# Design review: a minibinder for a mosquito SUMO-like domain

A cysteine lies at the center of this site, on a β-strand whose backbone is available for pairing, with hydrophobic side chains nearby and arginines all around. The target is a Rad60/SUMO-like domain-containing protein from Anopheles atroparvus, possibly a single domain of it, and the binder had 94 residues. All structures were generated by a model, and all effects on binding were predicted from them rather than measured.

Target sequence: MVAIVCSDFPRKIVKVRNQDGFVVCFRTNPNRRFRRLMRVYCDRVGISRNSVHFRFAGKRIYRMDTMASTGMENGATIEVYKQYVFYQ

Starting binder: QSLEEKIAELEKAFSKFESEYRSSGSKDEKAFEEFQEKMTKYLQNFDIEEDDEDDLFVFFIIRRDSSGSVTIALDFIKYKEDDDDDDDDDDENQ

Predicted complex (target, then binder):
Amino acid sequence: MVAIVCSDFPRKIVKVRNQDGFVVCFRTNPNRRFRRLMRVYCDRVGISRNSVHFRFAGKRIYRMDTMASTGMENGATIEVYKQYVFYQ
Amino acid sequence: QSLEEKIAELEKAFSKFESEYRSSGSKDEKAFEEFQEKMTKYLQNFDIEEDDEDDLFVFFIIRRDSSGSVTIALDFIKYKEDDDDDDDDDDENQ
């Protein structure tokens, strides 16, 4: 077996939070694509997936990224930002 | 122990953590962070077999309002993974 996680723990914690104090803490496989995690987050928060984008360490991340591909370690925080639909 | 019984155990533990936090009376940021960390560690170390977990997201939601009031919801979503179920929403959200 090849260990595909950066730690001895087979599942990792990733937190997803927005500016309104809403935090979702996931236990997930670090090689699992974020697509479903992002869908779950938006569904439980009650927002459209098209209304937000996700970032880690200031870089935008996408639905096909994983914790492993983005270099996230256990306990990493993904931040959620509103997509501007209208420019002032 | 069945998956359903394990999930019930997890829910009970989180309910207990929430009660302990509310009973402590502390509302400062440090107390909240310690509370959140306690739940995170419990979830991280909770014993769910890998075969059961391959089809399962387990997560908890914390919302803290400006008054320091906290709400917590533990949840799980069961799903099936395969190549054709890779949701082809390529044009919707990049």
């Amino acid at each position: 077996m090849v260990a595909i996680v950066c730690s001895d723990f087979p599942r990792k914690i990733v937190k997803v939070r927005n500016q309104d104090g809403f935090v979702v803490c996931f236990r997930t496989n670090p090689n699992r694509r974020f697509r479903r995690l992002m869908r779950v987050y938006c569904d439980r928060v009650g927002i459209s997936r098209n209304s937000v984008h996700f970032r880690f360490a200031g870089k935008r991340i996408y639905r096909m990224d994983t914790m492993a591909s983005t270099g996230m370690e256990n306990g990493a925080t993904i931040e959620v930002y509103k997509q501007y639909v209208f420019y002032q | 122990q069945s998956l359903e019984e394990k999930i019930a155990e997890l829910e009970k533990a989180f309910s207990k953590f929430e009660s302990e936090y509310r009973s402590s009376g502390s509302k400062d940021e440090k107390a909240f962070e310690e509370f959140q960390e306690k739940m995170t560690k419990y979830l991280q170390n909770f014993d769910i077999e890998e075969d059961d977990e391959d089809d399962l997201f387990v997560f908890f939601i914390i919302r803290r309002d400006s008054s320091g009031s906290v709400t917590i919801a533990l949840d799980f979503i069961k799903y099936k993974e395969d190549d054709d179920d890779d949701d082809d929403d390529d044009d919707e959200n990049q």

The binder's first strand paired with the target's, with backbone hydrogen bonds from Val58, Phe60 and Ile62 to target Arg27, Cys25 and Val23, respectively. Its second helix covered target Ile13, while its second strand and following loop faced the target helix carrying Arg36, Val40 and Arg44. The binder ended in an acidic tail. Each design below changed the running best and was compared with it.

## The edges of the interface

Design 1 changed Asp75 to Asn, and computed binding stayed about level. On the binder's second strand, the salt bridge to target Arg44 became a hydrogen bond, suggesting that a neutral polar partner can serve this arginine about as well. The starting binder remained the running best.

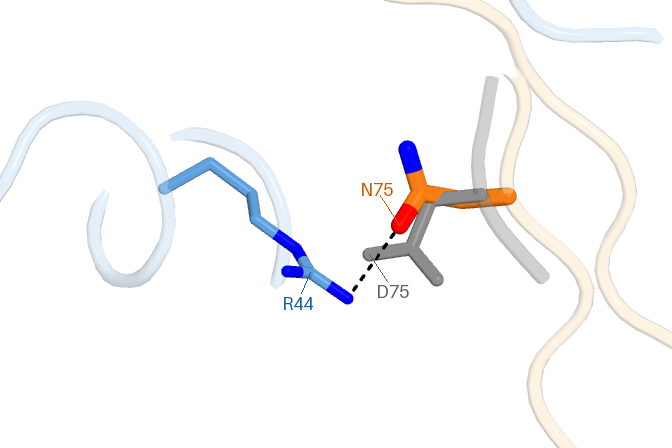
Asp75 to Asn beside target Arg44, with the old side chain gray, the new one orange and target residues blue, as in all close-ups. These views use one predicted model apiece and draw its polar contacts as dashes; the text counts only contacts that most of the models share.

Design 2, Gln44 to Met with Gln94 to Tyr, underperformed in silico. Binder Gln44, in the second helix, had hydrogen-bonded to target Asn74 and, through backbone, to Arg27. Methionine rested against target Ile13 and Asn74 but made neither bond, while the terminal tyrosine only grazed the target. The lost polar contacts are a plausible cause, though the changes were not separated. Neither was kept.

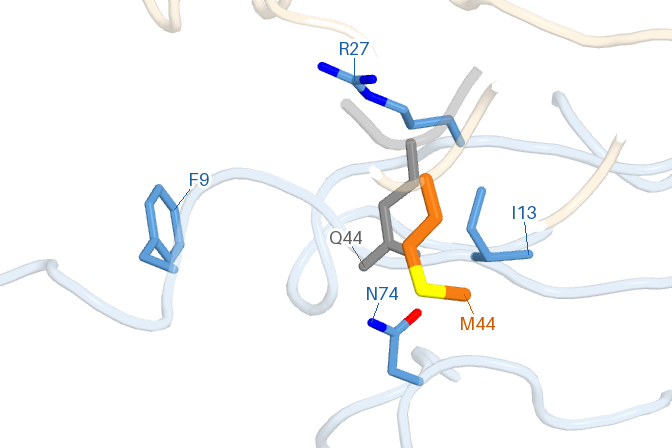
Gln44 to Met, with target Phe9, Ile13, Arg27 and Asn74.

Changing Glu92 to Asn in design 3 was computed to be roughly neutral and was not adopted. This tail glutamate had no steady partner, and asparagine merely brushed target Asn50, so little was apparently at stake.

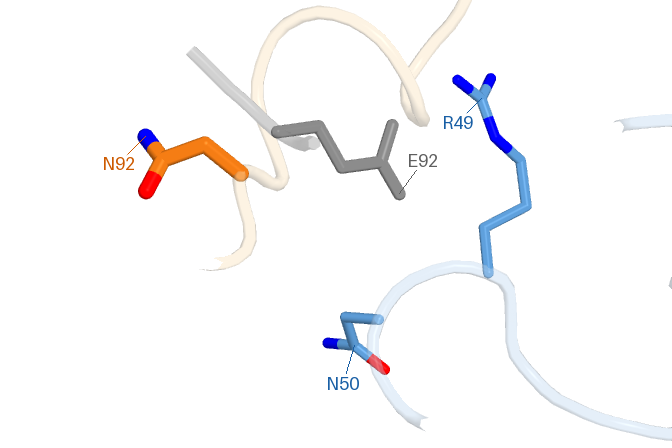
Glu92 to Asn, near target Arg49 and Asn50.

## Across from target Ile13 and the target helix

With Thr40 to Ala and Tyr79 to Phe, design 4 raised computed binding. In the binder's second helix, alanine kept threonine's contact with target Ile13 but no longer reached Cys25. The loop ring at 79 moved from target Arg32 and Arg36 to Arg36 and Val40, and binder Glu37 gained a salt bridge to target Lys15. Each change removed a hydroxyl, which may suit these partly nonpolar surfaces, but neither can be credited alone. This became the running best.

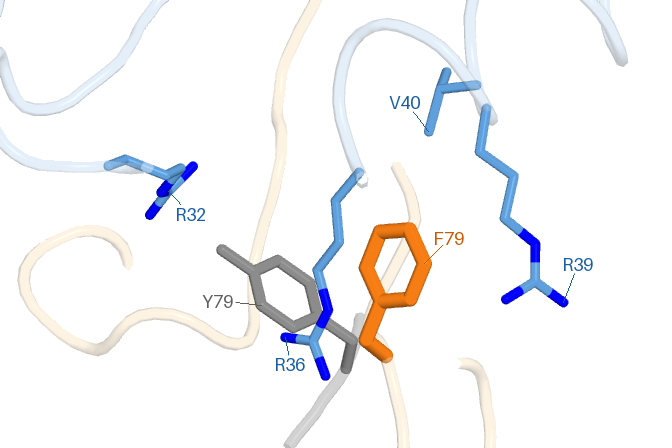
Tyr79 to Phe, with target Arg32, Arg36, Arg39 and Val40.

Design 5 changed Phe76 to Tyr and outperformed the running best in silico. Either ring, on the binder's second strand, made only glancing contact with target Arg44, so the local contacts do not explain the gain. Farther away, binder Asp84 picked up a salt bridge to target Arg39. Tyr76 was carried forward.

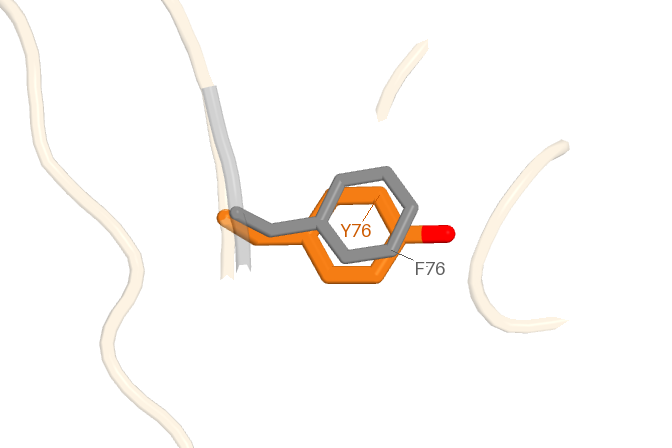
Phe76 to Tyr, with no target residue close enough to draw.

Design 6 combined Leu43 to Gln, Gln44 to Trp, Ile61 to Thr and Asp85 to Gln, and computed binding fell sharply. The complex could not be modelled reliably, so the new contacts are unknown. Previously, binder Leu43 lay against target Ile13 and Arg27, Gln44 supplied hydrogen bonds, Ile61 met target Phe22, Val24 and Arg44, and Asp85 paired with target Arg35. Disturbing both hydrophobic patches at once may have been too much. The set was dropped.

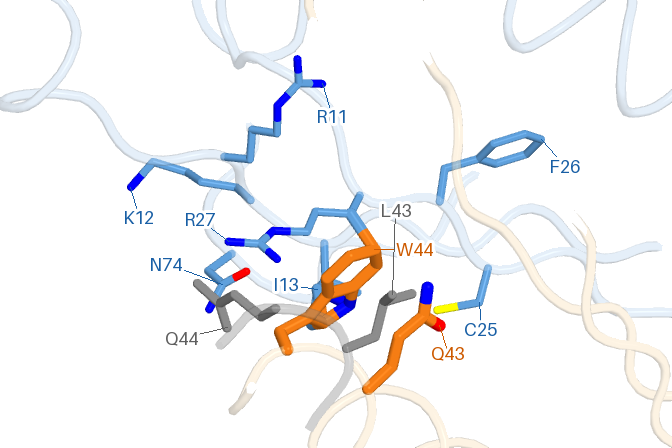
Leu43 to Gln and Gln44 to Trp, with target residues including Ile13, Arg27 and Asn74.

## The strand pairing opposite target Arg27

Val58 to His, alone in design 7, was computed to be strongly unfavorable and was discarded. The backbone hydrogen bonding to target Arg27 survived, and binder Glu50 even gained a salt bridge to that arginine, so the contacts do not account for the drop. Valine favors β-strands, and a larger, polar ring may have suited the binder's own fold less well.

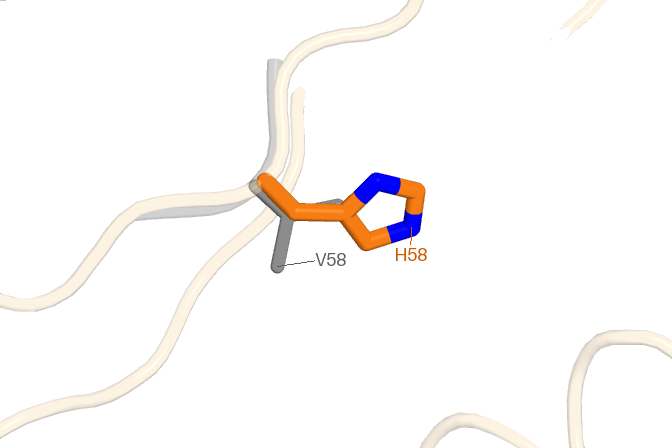
Val58 to His, with no target residue near enough to show.

Design 8 repeated Val58 to His alongside Glu81 to Pro; computed binding went down, though less steeply. The backbone pairing again held, and proline gave up the loop glutamate's faint contact with target Arg36. Why the pair fared less badly is unclear, but both results argued for valine at 58. Design 5 remained the running best.

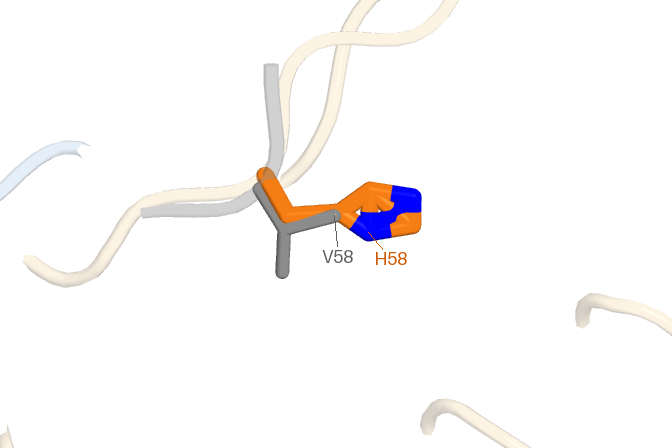
Val58 to His in design 8, without any target residue in drawing range.

## The acidic tail

Design 9 shortened Glu92 to Asp and left computed binding essentially unchanged. Neither acid held a steady contact with the target. The salt bridge from binder Asp84 to target Arg39 disappeared without evident cost, and the change was not kept.

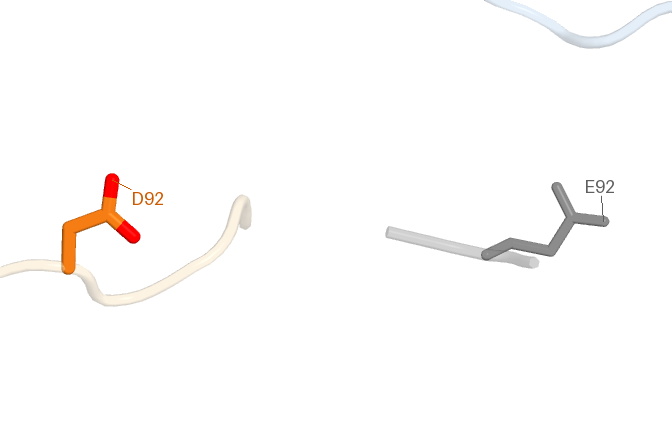
Glu92 to Asp, with the old binder laid onto the new pose and no target residue close enough to draw.

Asp83 to Glu together with Asp90 to Glu, in design 10, performed about like the running best in silico and did not replace it. Binder position 83 still skimmed target Arg36, while 90 lost its marginal contact with target Arg63. Binder Asp89 gained a salt bridge to that arginine as Asp84 lost one to target Arg36.

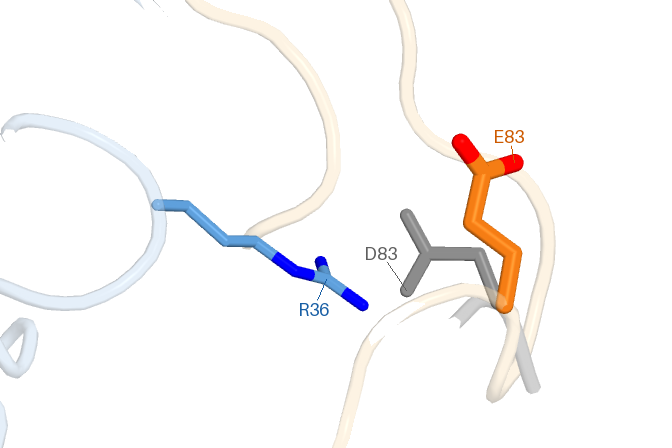
Asp83 to Glu, beside target Arg36.

Design 11 took Asp90 to Glu alone, with no appreciable shift in computed binding. Position 90 again drifted clear, and this time binder Asp86 paired with target Arg63. The tail's acids seemed able to stand in for one another, as expected of a flexible segment near a basic surface. The running best stood.

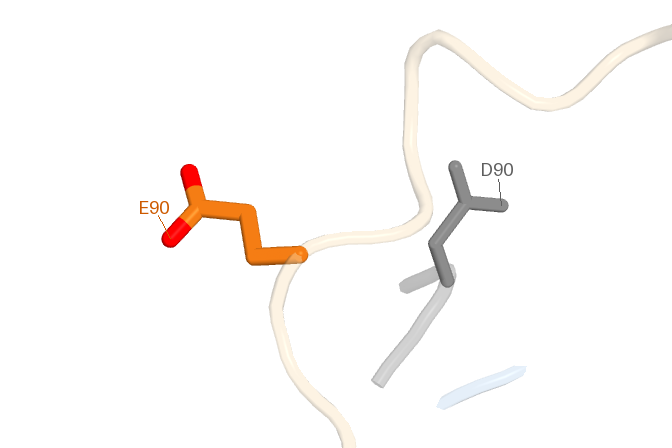
Asp90 to Glu, with the old binder laid onto the new pose and no target residue within drawing range.

## The central strand and its flanks

Computed binding went down when design 12 changed Phe60 to His. Histidine preserved both the backbone pairing and the side-chain contact with target Cys25. The Asp84 bridge to target Arg39 was lost, but design 9 had tolerated that. A smaller, more polar ring may simply cover the cysteine less well. Phe60 stayed.

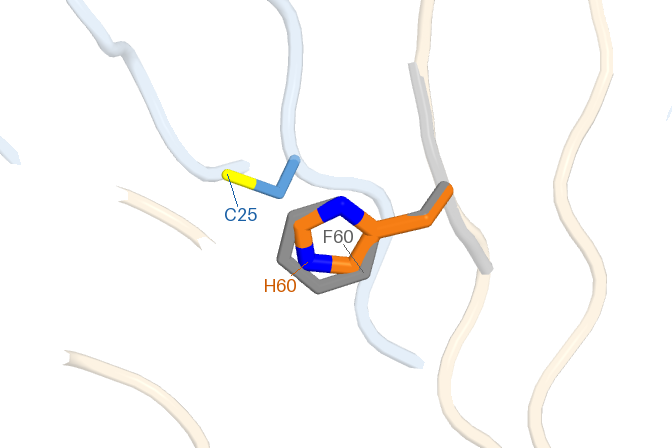
Phe60 to His, against target Cys25.

Design 13 brought together Phe59 to Trp, Phe60 to Tyr, Glu81 to Lys and Asp84 to Asn, and was computed to be unfavorable. Tryptophan retained target Val24, Phe26 and Val40 but lost Arg44, while tyrosine stayed on target Cys25. Lys81 found no steady partner, and Asn84 gave up salt bridges to target Arg35, Arg36 and Arg39. Binder Ile62 also lost its backbone pairing, and Asp75 its salt bridge. Bulkier rings may have loosened the strand, although the reduced negative charge could also have mattered. Nothing was retained.

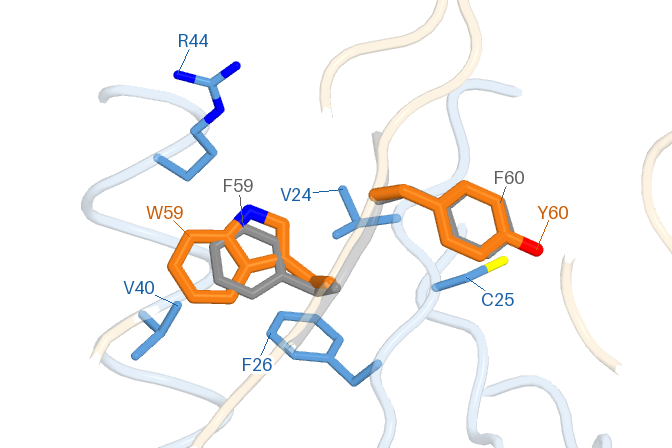
Phe59 to Trp and Phe60 to Tyr, with target Val24, Cys25, Phe26, Val40 and Arg44.

In design 14, Phe46 to Asp, Ile62 to Trp, Phe79 to Gln and Asp88 to Glu underperformed badly in silico. The binder shifted on the target. Position 46 lost its backbone hydrogen bond to target Arg27, and position 62 its pairing with target Val23. Gln79 only brushed the target helix where phenylalanine had rested, and Glu88 scarcely reached target Arg39. Binder Ala40 also left target Ile13. With so much displaced, no single change could be blamed, and all were dropped.

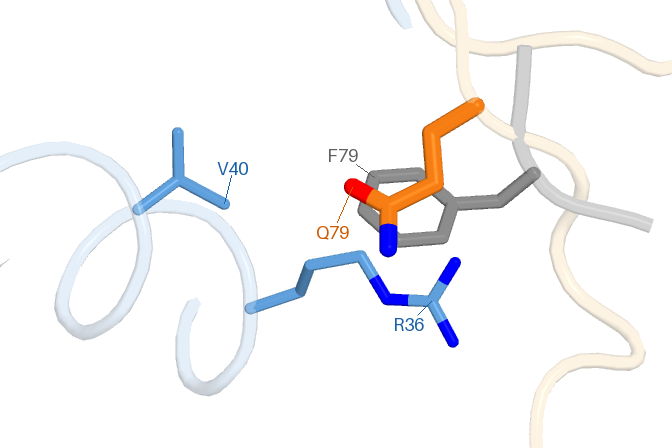
Phe79 to Gln near target Arg36 and Val40, with the old binder laid onto the new pose.

Design 15 changed Leu43 to Asp, Asp55 to Glu, Ile61 to Leu and Asp83 to Met, and computed binding dropped steeply. No trustworthy placement of the binder emerged. Its loop residue Asp55 had formed salt bridges with target Arg32 and Arg36, whereas Asp83 had been peripheral. As in design 6, positions 43 and 61 changed together. Putting a charge against target Ile13 is a likely liability, but it was not tested alone. The running best was unchanged.

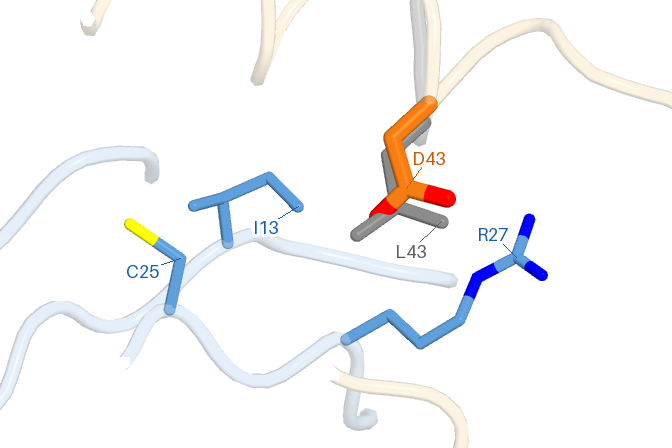
Leu43 to Asp, with target Ile13, Cys25 and Arg27.

Design 16, with Glu37 to Asp, Phe57 to Leu, Asp85 to Gly and Glu92 to Ser, was computed to be favorable. The shorter acid kept the salt bridge to target Lys15. On the binder's first strand, leucine held target Phe26 and Leu37 and exchanged Arg36 for Val40, perhaps fitting this nonpolar patch more closely. Gly85 surrendered the bridge to target Arg35, and Ser92 grazed target Arg63. Binder Glu53 gained salt bridges to target Arg11 and Arg27. The changes were carried forward together, their separate contributions unresolved.

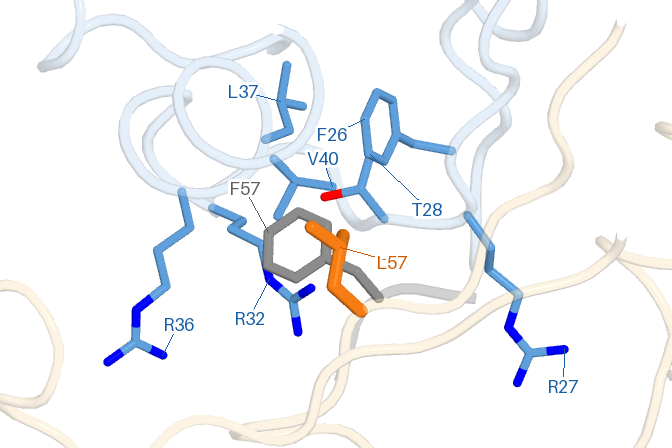
Phe57 to Leu, with target residues including Phe26, Arg36, Leu37 and Val40.

## What this target wants

Design 16 was the best overall, with a confidently modelled interface and computed binding far above the start. It combined the changes of designs 4, 5 and 16.

Final binder: QSLEEKIAELEKAFSKFESEYRSSGSKDEKAFEEFQDKMAKYLQNFDIEEDDEDDLLVFFIIRRDSSGSVTIALDYIKFKEDDDGDDDDDDSNQ

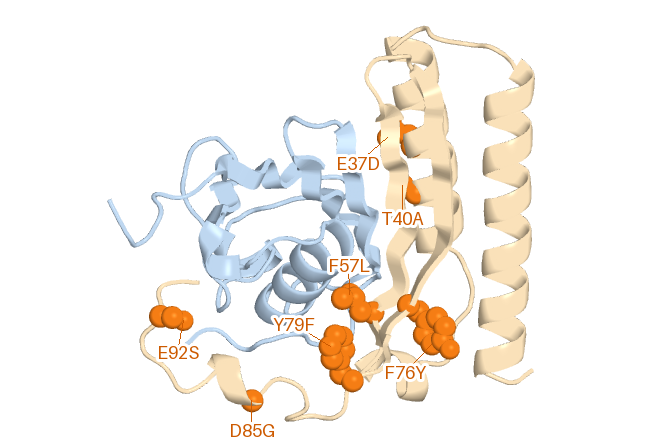
The final complex, with the target pale blue, the binder pale orange and side chains that differ from the start as orange spheres.

The predictions favor a binder strand that pairs with target Val23, Cys25 and Arg27 and carries hydrophobic side chains. Binder Leu57, Phe59 and Ile61 together covered target Phe22, Val24, Phe26, Leu37, Val40 and the side chain of Arg44. Val58 and Phe60 have the most direct support, since histidine at either lowered computed binding despite intact backbone pairing.

Around target Ile13, the favored arrangement was a small Ala40, a nonpolar Leu43 and a hydrogen-bonding Gln44 on the binder. Phe79 against target Arg36 belonged to the same best design, as did Tyr76, whose benefit remained unexplained. Binder Asp37 and Glu53 supplied acids for target Lys15, Arg11 and Arg27, while either Asp or Asn at 75 served target Arg44.

The predictions argue against polar replacements in the hydrophobic patches and bulkier residues along the paired strand, although much of that evidence came from combined changes. Conservative swaps in the acidic tail made little computed difference, so the paired strand and the helix beside it deserve attention first.